# A nanobody at the surface of a NIPSNAP domain

Our target is a NIPSNAP domain-containing protein from Trichoderma: MKFQTLAPVLSSTVAIFTHAATAQKTICAGTTGEWFSMAVYPQIHNATYDSTFDMGYYSQQQMPWIYSLFKPFGMTGYTITTLGLDAPYSTLTLMYFPTAEQFEEALAAHGDEIFARVPLFSSEYPPHYIGQVYNITV

Our starting binder is a nanobody of 117 residues: EVQLVESGGGLVQPGRSLTLSCAASGFNSDNFQVGWYRQAPGKQRELVAAIFKKTAVYADSVKGRFTISRDNAKNSIYLQMNSLRPEDTALYYCAAHLRNGVLKQYWGQGTQVTVSS

Predicted complex (target, then binder):
Amino acid sequence: MKFQTLAPVLSSTVAIFTHAATAQKTICAGTTGEWFSMAVYPQIHNATYDSTFDMGYYSQQQMPWIYSLFKPFGMTGYTITTLGLDAPYSTLTLMYFPTAEQFEEALAAHGDEIFARVPLFSSEYPPHYIGQVYNITV
Amino acid sequence: EVQLVESGGGLVQPGRSLTLSCAASGFNSDNFQVGWYRQAPGKQRELVAAIFKKTAVYADSVKGRFTISRDNAKNSIYLQMNSLRPEDTALYYCAAHLRNGVLKQYWGQGTQVTVSS
């Protein structure tokens, strides 16, 4: 997670990356080579337990608040996606950063307070995973 | 193994106070968030208060009336409930959630709080 793990990732990416840098005013989250943090909120329904998730609070208060905290660290955007009722997760969030280090710095600065607020909207704590966008086709 | 045992519930009159205690064992990391949840008959379980390290959060319905605290030396979590109302009547659970690694949550058996004149 790790600046030092960022090698040139594709044989053609040096040329493509140079071209993408010249198209600057079209920056969107999720571009090739960006890093993301993925949070998935468990959805559990069995005979003795039903998990809960408050999408209203999450989308209107929690994520805008996180965005305000993380944007100074370089966060470029986020998506919130609902999953099907039969999926093991109800909600998927991707947060995008140019580098993994920027996300880790944001998390070090604000992660405790973000984690503390999860019970306000979710019965379940999300696993999270970090990854790098390999490619995008639009 | 994390184990949580609640105590301190009972029958109280409106406007009075009660302190719930949760004795925890098996905590060997500050990566646990601990909290109090409640469930009234026929309703979903809801957050009352939770604390992670030095940060506490509260449900809107209890802000200003309830205070969560954690005494790591005693491995105990407390809920001070002031100005109790009939709407606070519920089974109160202590819970712990591990932040990183394995997604584990641990629940106590619950302690009943009944607010009635």

The site on the target has a helical part, including Asp112, Phe115, Ala116, Pro119 and Leu120, and a loop carrying Tyr125, Pro126 and Pro127. The nanobody lays CDR2 against the helical part, while CDR1 and CDR3 reach both parts. Residues are numbered sequentially along each chain, not by an antibody scheme.

Every structure and every effect on binding here is computed, and none comes from a laboratory measurement. We compare each candidate with the parent sequence, meaning the best design so far.

## Around the target's Phe115 and Ala116

We begin with Q33N. In CDR1, Gln33 packs against the target's Phe115, Pro119 and Tyr125, and hydrogen-bonds to Tyr125 and the backbone of Phe115 and Ala116. As a variant of the parent sequence, Q33N is predicted to bind about equally well, so we keep glutamine. Asparagine loses Ala116 and Pro119 but retains the bonds to Phe115 and Tyr125, which may be enough.

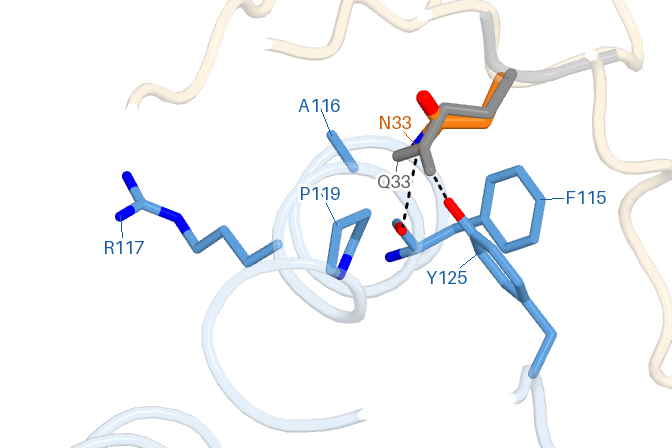
Q33N beside target Phe115, Ala116 and Tyr125, with the old side chain gray, the new one orange and target residues blue. Here and below, any dashes link polar atoms that lie close in one sampled model; the text goes by what most predictions agree on, which may be fewer bonds.

Next come R99L and L103I together, in CDR3. Arg99 forms a salt bridge with the target's Asp112 and leans on Phe115, while Leu103 touches target Pro127. This candidate roughly matches the parent sequence in predicted binding, and we leave it aside. The salt bridge is gone, but both new side chains meet target Tyr125, and Ile103 also covers Pro126 and Pro127. Perhaps that nonpolar packing offsets the loss.

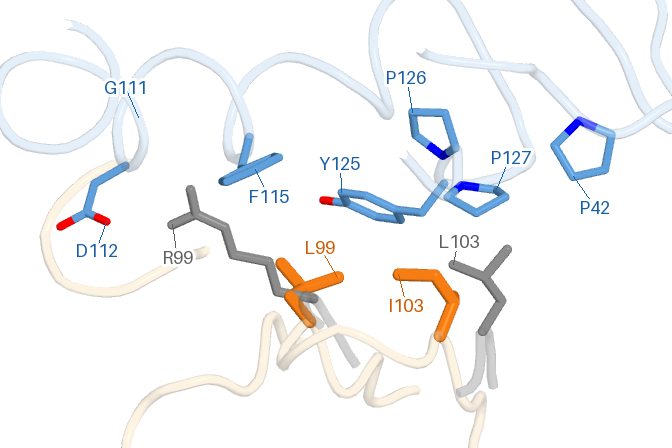
R99L and L103I with target Asp112, Phe115, Tyr125, Pro126 and Pro127.

Now take V57M in CDR2, where Val57 rests on the target's Ala116, Arg117 and Leu120. Introducing methionine lowers the predicted affinity. The complex cannot be modelled reliably, so we can only suppose that a long, flexible chain suits this spot less well than a compact, branched one.

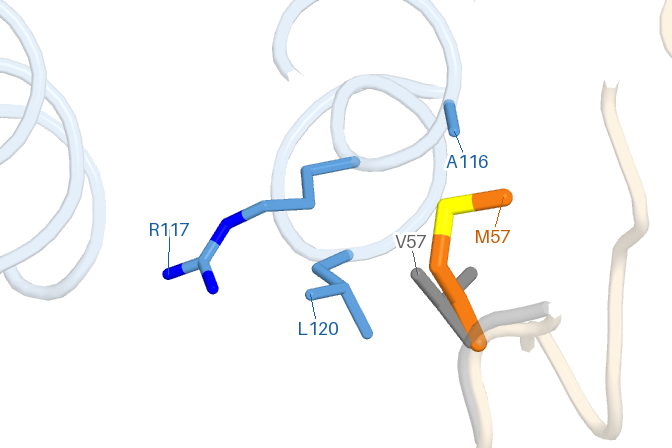
V57M laid onto the parent's pose, near target Ala116, Arg117 and Leu120.

The next candidate pairs A50S with R99W. The binder's Ala50 just grazes target Pro119, and Arg99 holds target Asp112 and Phe115. The computed verdict is greatly reduced binding, with no dependable pose. Tryptophan adds bulk and cannot form the salt bridge, but we cannot separate its effect from the serine's.

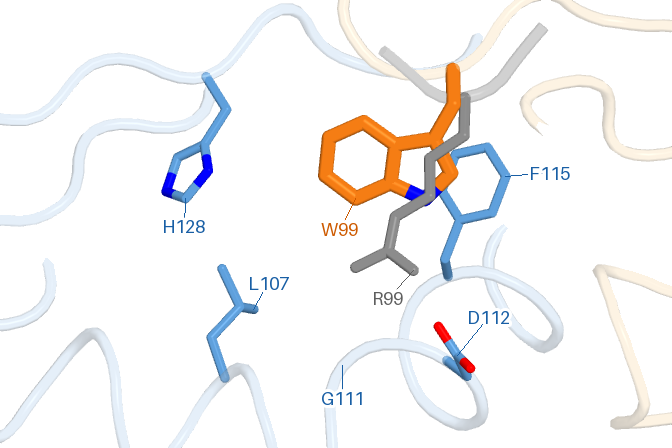
R99W with target Gly111, Asp112 and Phe115.

What about K53N? The binder's Lys53 also lies against target Asp112 and forms a salt bridge with it. Relative to the parent sequence, K53N makes a far poorer predicted binder. Its placement is uncertain, but asparagine is short and neutral, so the lost charge pair is a likely cause.

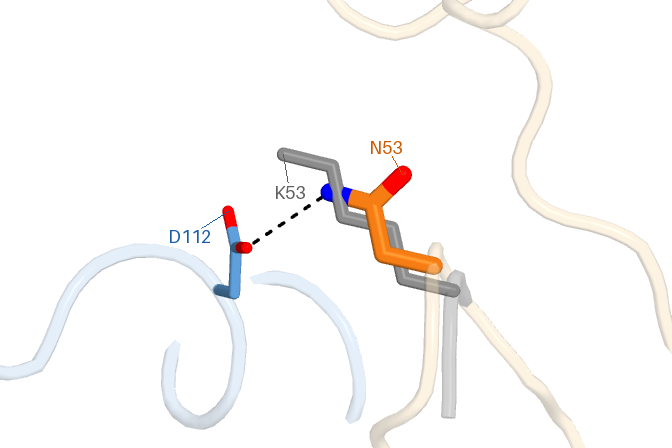
K53N beside target Asp112.

## The rim and centre of the contact

Consider L98D in CDR3, where Leu98 only brushes the target's Phe115. This variant is predicted to be a stronger binder, and it becomes the parent sequence. Asp98 makes no consistent contact with the target, and the binder's Val57 loses its touch on target Ala116. The contacts do not explain the gain.

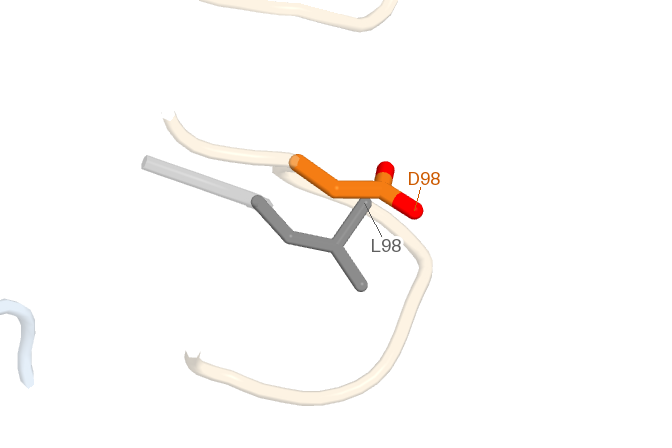
L98D, with no target residue close enough to be drawn.

With Asp98 in place, we try A50R and T55V. In CDR2, Ala50 sits at the edge of target Pro119, and Thr55 rests on target Ala116. Here we have a candidate that falls far short of the parent sequence in predicted binding. No trustworthy pose emerges. Arginine may be too large for alanine's place, although either change could be responsible.

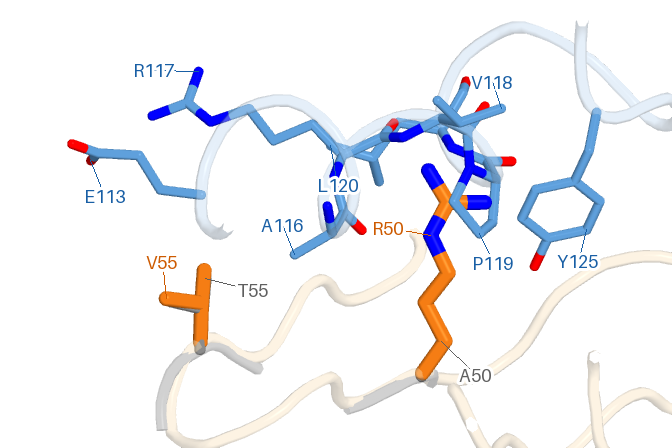
A50R and T55V laid onto the parent's pose, near target Ala116, Pro119 and Leu120.

We turn to F52L. The binder's Phe52 spreads its ring over target Asp112, Phe115 and Ala116. Introducing leucine sharply decreases the predicted affinity. Yet leucine touches the same residues, and the binder's Arg99 even gains a hydrogen bond to the backbone of target Gly111. The contacts alone do not account for this; possibly a flat ring fits more closely than a branched chain.

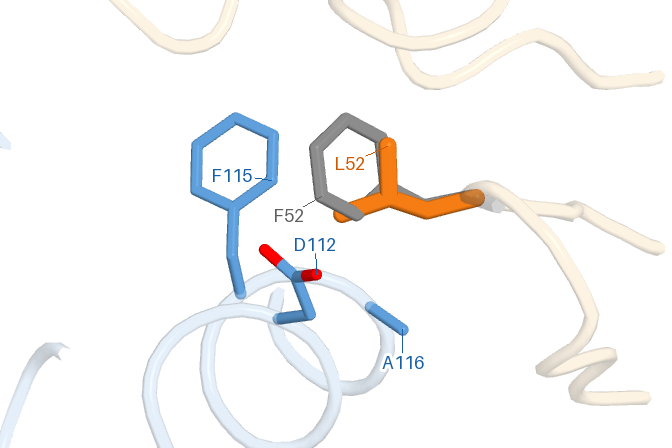
F52L against target Asp112, Phe115 and Ala116.

Now R99S changes only the CDR3 arginine that meets target Asp112 and Phe115. The modelled verdict is reduced binding. Serine still touches Phe115, but the salt bridge disappears, and the binder's Gln33 stops packing against that ring. This suggests that losing the charge pair has a cost when nothing compensates.

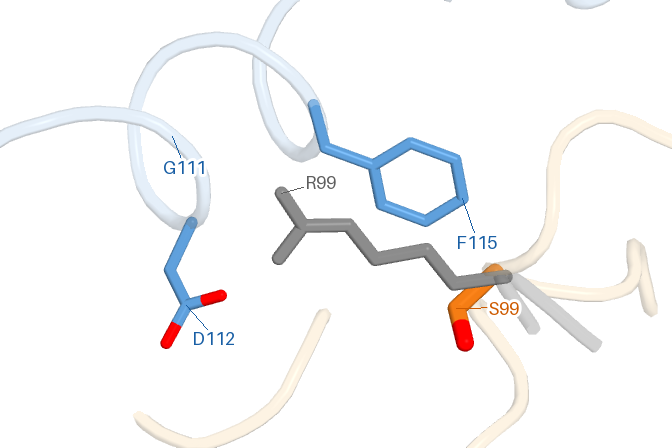
R99S with target Gly111, Asp112 and Phe115.

Our next candidate combines F52Y and H97E. The binder's Phe52 covers target Asp112, Phe115 and Ala116, while its His97 touches target Phe115 and Tyr125. Relative to the parent sequence, the pair is expected to make a much poorer binder. Without a reliable pose, we have two suspects: an added hydroxyl that may not fit, and a negative charge beside aromatic rings.

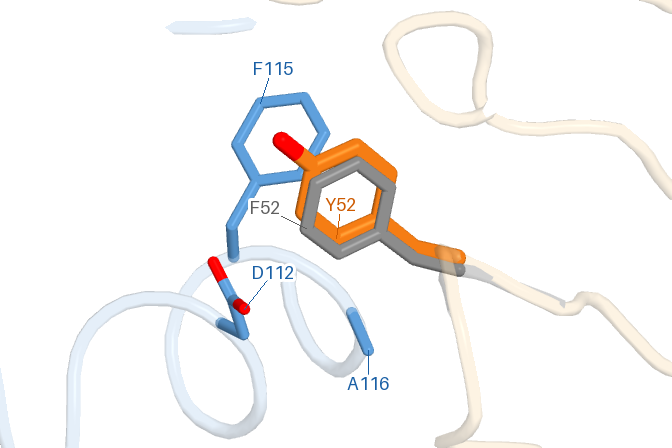
F52Y with target Asp112, Phe115 and Ala116.

## The helical face from Asp112 to Leu120

Let us look at V57I. In the current parent sequence, Val57 contacts the target's Arg117 and Leu120. The isoleucine variant is a stronger predicted binder, and we carry it forward. Ile57 keeps those partners and adds Ala116 and Pro119. Elsewhere, the binder's Gln33 now packs against target Ala116, and its Gln44 hydrogen-bonds to the backbone of target Asp50. Unlike methionine, isoleucine extends valine while keeping its branch near the backbone, which probably gives reach without much extra flexibility.

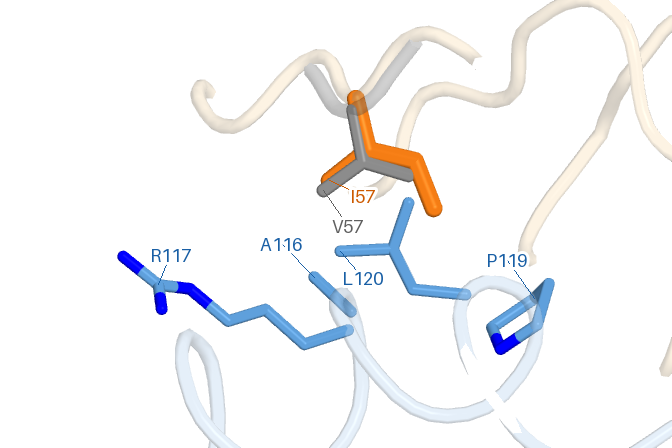
V57I against target Ala116, Arg117, Pro119 and Leu120.

Next, F52K puts a positive charge where the binder's ring meets target Asp112, Phe115 and Ala116. This candidate underperforms the parent sequence by a wide margin in predicted binding, and it cannot be placed with confidence. Having an aspartate nearby apparently does not make up for losing the ring.

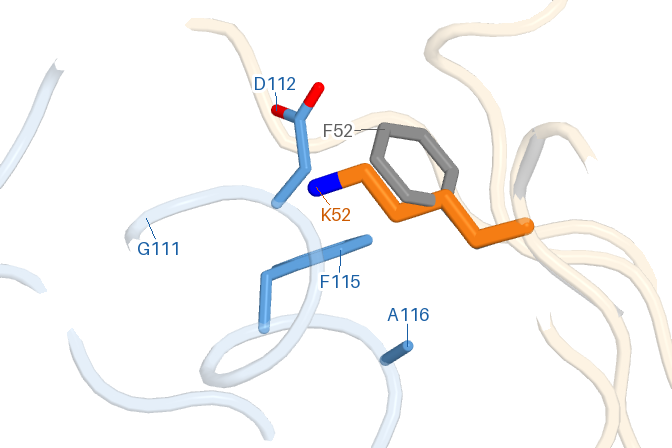
F52K laid onto the parent's pose, near target Asp112, Phe115 and Ala116.

F52H and R99T then arrive together. Both original binder residues contact target Asp112 and Phe115; Phe52 also covers target Ala116, and Arg99 bonds to the backbone of target Gly111. Introducing the pair greatly decreases the computed affinity and leaves the pose unresolved. A smaller, more polar ring and a missing salt bridge could each contribute.

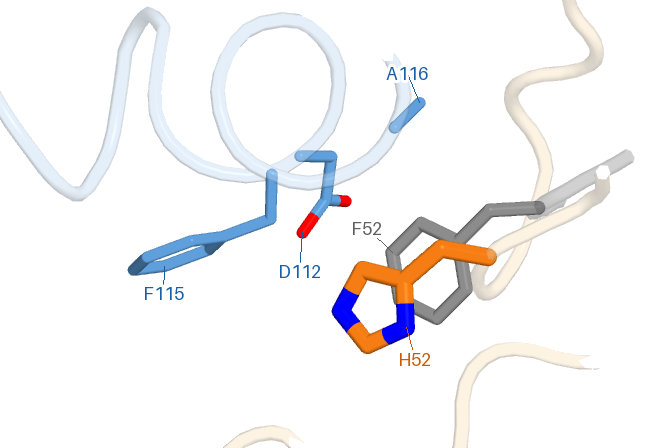
F52H beside target Asp112, Phe115 and Ala116.

## Where the CDRs meet helix and loop

We return to CDR1 with Q33L. Here Gln33 packs against target Phe115, Ala116 and Pro119, and hydrogen-bonds to Tyr125 and the Ala116 backbone. The predicted verdict is weaker binding. Leucine preserves the packing but makes neither bond, and the link from binder Gln44 to target Asp50 also goes. Since asparagine is tolerated, hydrogen bonding seems to be what matters at this position.

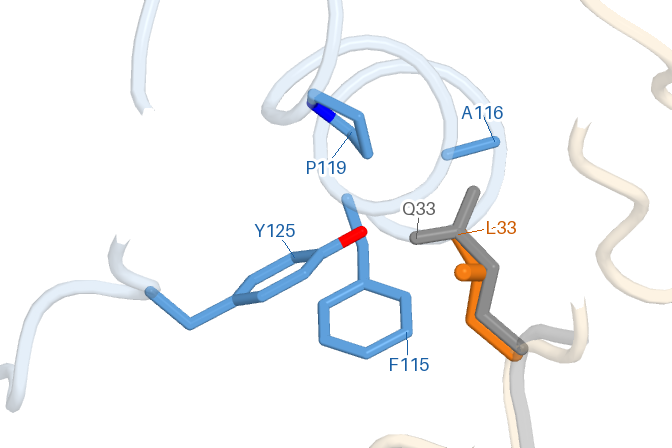
Q33L with target Phe115, Ala116, Pro119 and Tyr125.

Another candidate joins F52E to L103I. The binder's Phe52 lies on target Asp112, Phe115 and Ala116, and its Leu103 on target Pro127. Relative to the parent sequence, this is a far poorer binder in the prediction, with no credible pose. Glutamate is the likelier culprit, since it removes the ring and may repel Asp112, but neither change is tested alone.

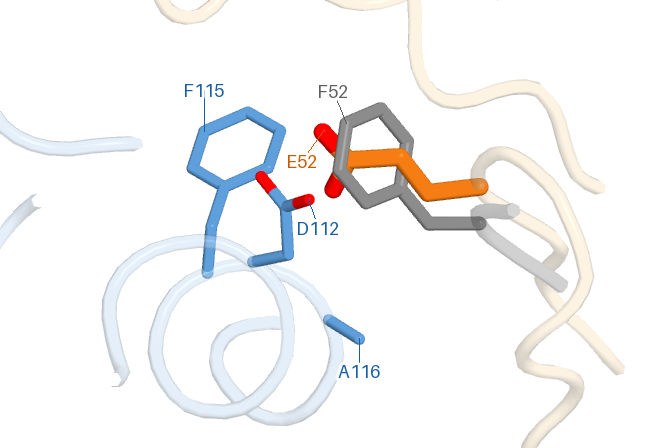
F52E near target Asp112, Phe115 and Ala116.

With R99Y, an aromatic ring replaces the binder arginine that engages target Gly111, Asp112 and Phe115. This variant is modelled as a much weaker binder, and its contacts are too uncertain to read. Serine also gives up the charge but suffers less, so tyrosine's rigid bulk may be an additional burden.

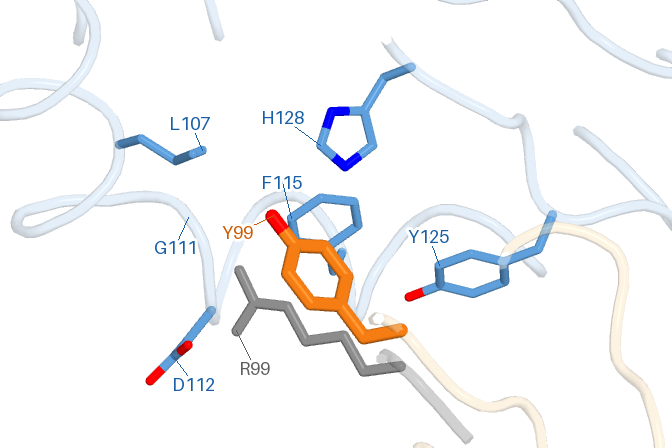
R99Y with target Gly111, Asp112, Phe115 and Tyr125.

Now consider T55I with A56I, in CDR2. Thr55 touches the target's Ala116, whereas Ala56 has no lasting contact with the target. Here we have a candidate that outperforms the parent sequence in predicted binding, and we keep both changes. Ile55 spans target Asp112, Glu113 and Ala116, while Ile56 still has no steady partner. The binder's Val102 picks up target Pro127, and its Gln44 lets go of target Asp50. Broader packing by Ile55 is a plausible explanation, though Ile56 could help indirectly.

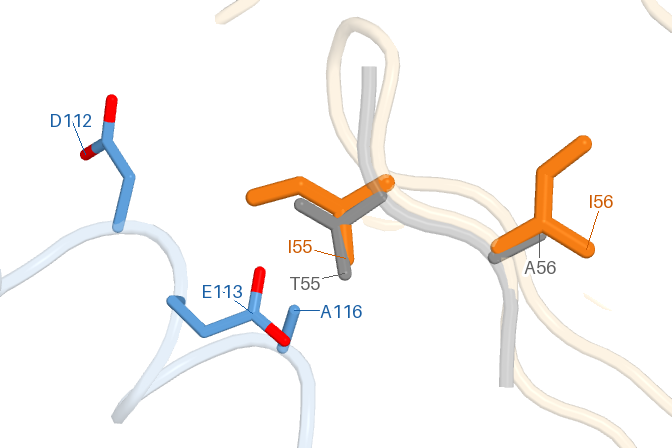
T55I and A56I with target Asp112, Glu113 and Ala116.

## The interface as a whole

The best design of the series carries T55I, A56I, V57I and L98D: EVQLVESGGGLVQPGRSLTLSCAASGFNSDNFQVGWYRQAPGKQRELVAAIFKKIIIYADSVKGRFTISRDNAKNSIYLQMNSLRPEDTALYYCAAHDRNGVLKQYWGQGTQVTVSS

It is predicted to bind far better than the starting nanobody, and its interface is modelled with confidence.

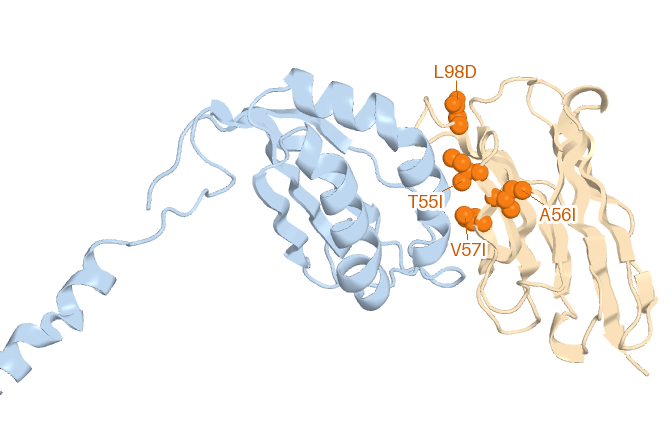
The whole final complex, with the target pale blue, the binder pale orange and side chains that differ from the start as orange spheres.

So what does this target want from a binder? The predictions favor phenylalanine at binder position 52, lying across the helix, with the positive charges of Lys53 and Arg99 meeting target Asp112. At position 33 they favor an amide that can hydrogen-bond to the helix backbone and target Tyr125.

Around that core, they favor branched, nonpolar side chains. The binder's Ile57 joins framework Leu47 over target Pro119 and Leu120, and Ile55, accompanied by Ile56, lies further along the helical face. The binder's His97 and Val102 cover the target loop, and aspartate is preferred to leucine at 98 for reasons the contacts leave open.

The predictions argue against replacing Phe52, giving up either salt bridge without compensation, or placing leucine at 33, methionine at 57 or a large aromatic ring at 99. Both candidates that alter the binder's Ala50 fare poorly, so alanine is the cautious choice there, although that position is never changed alone.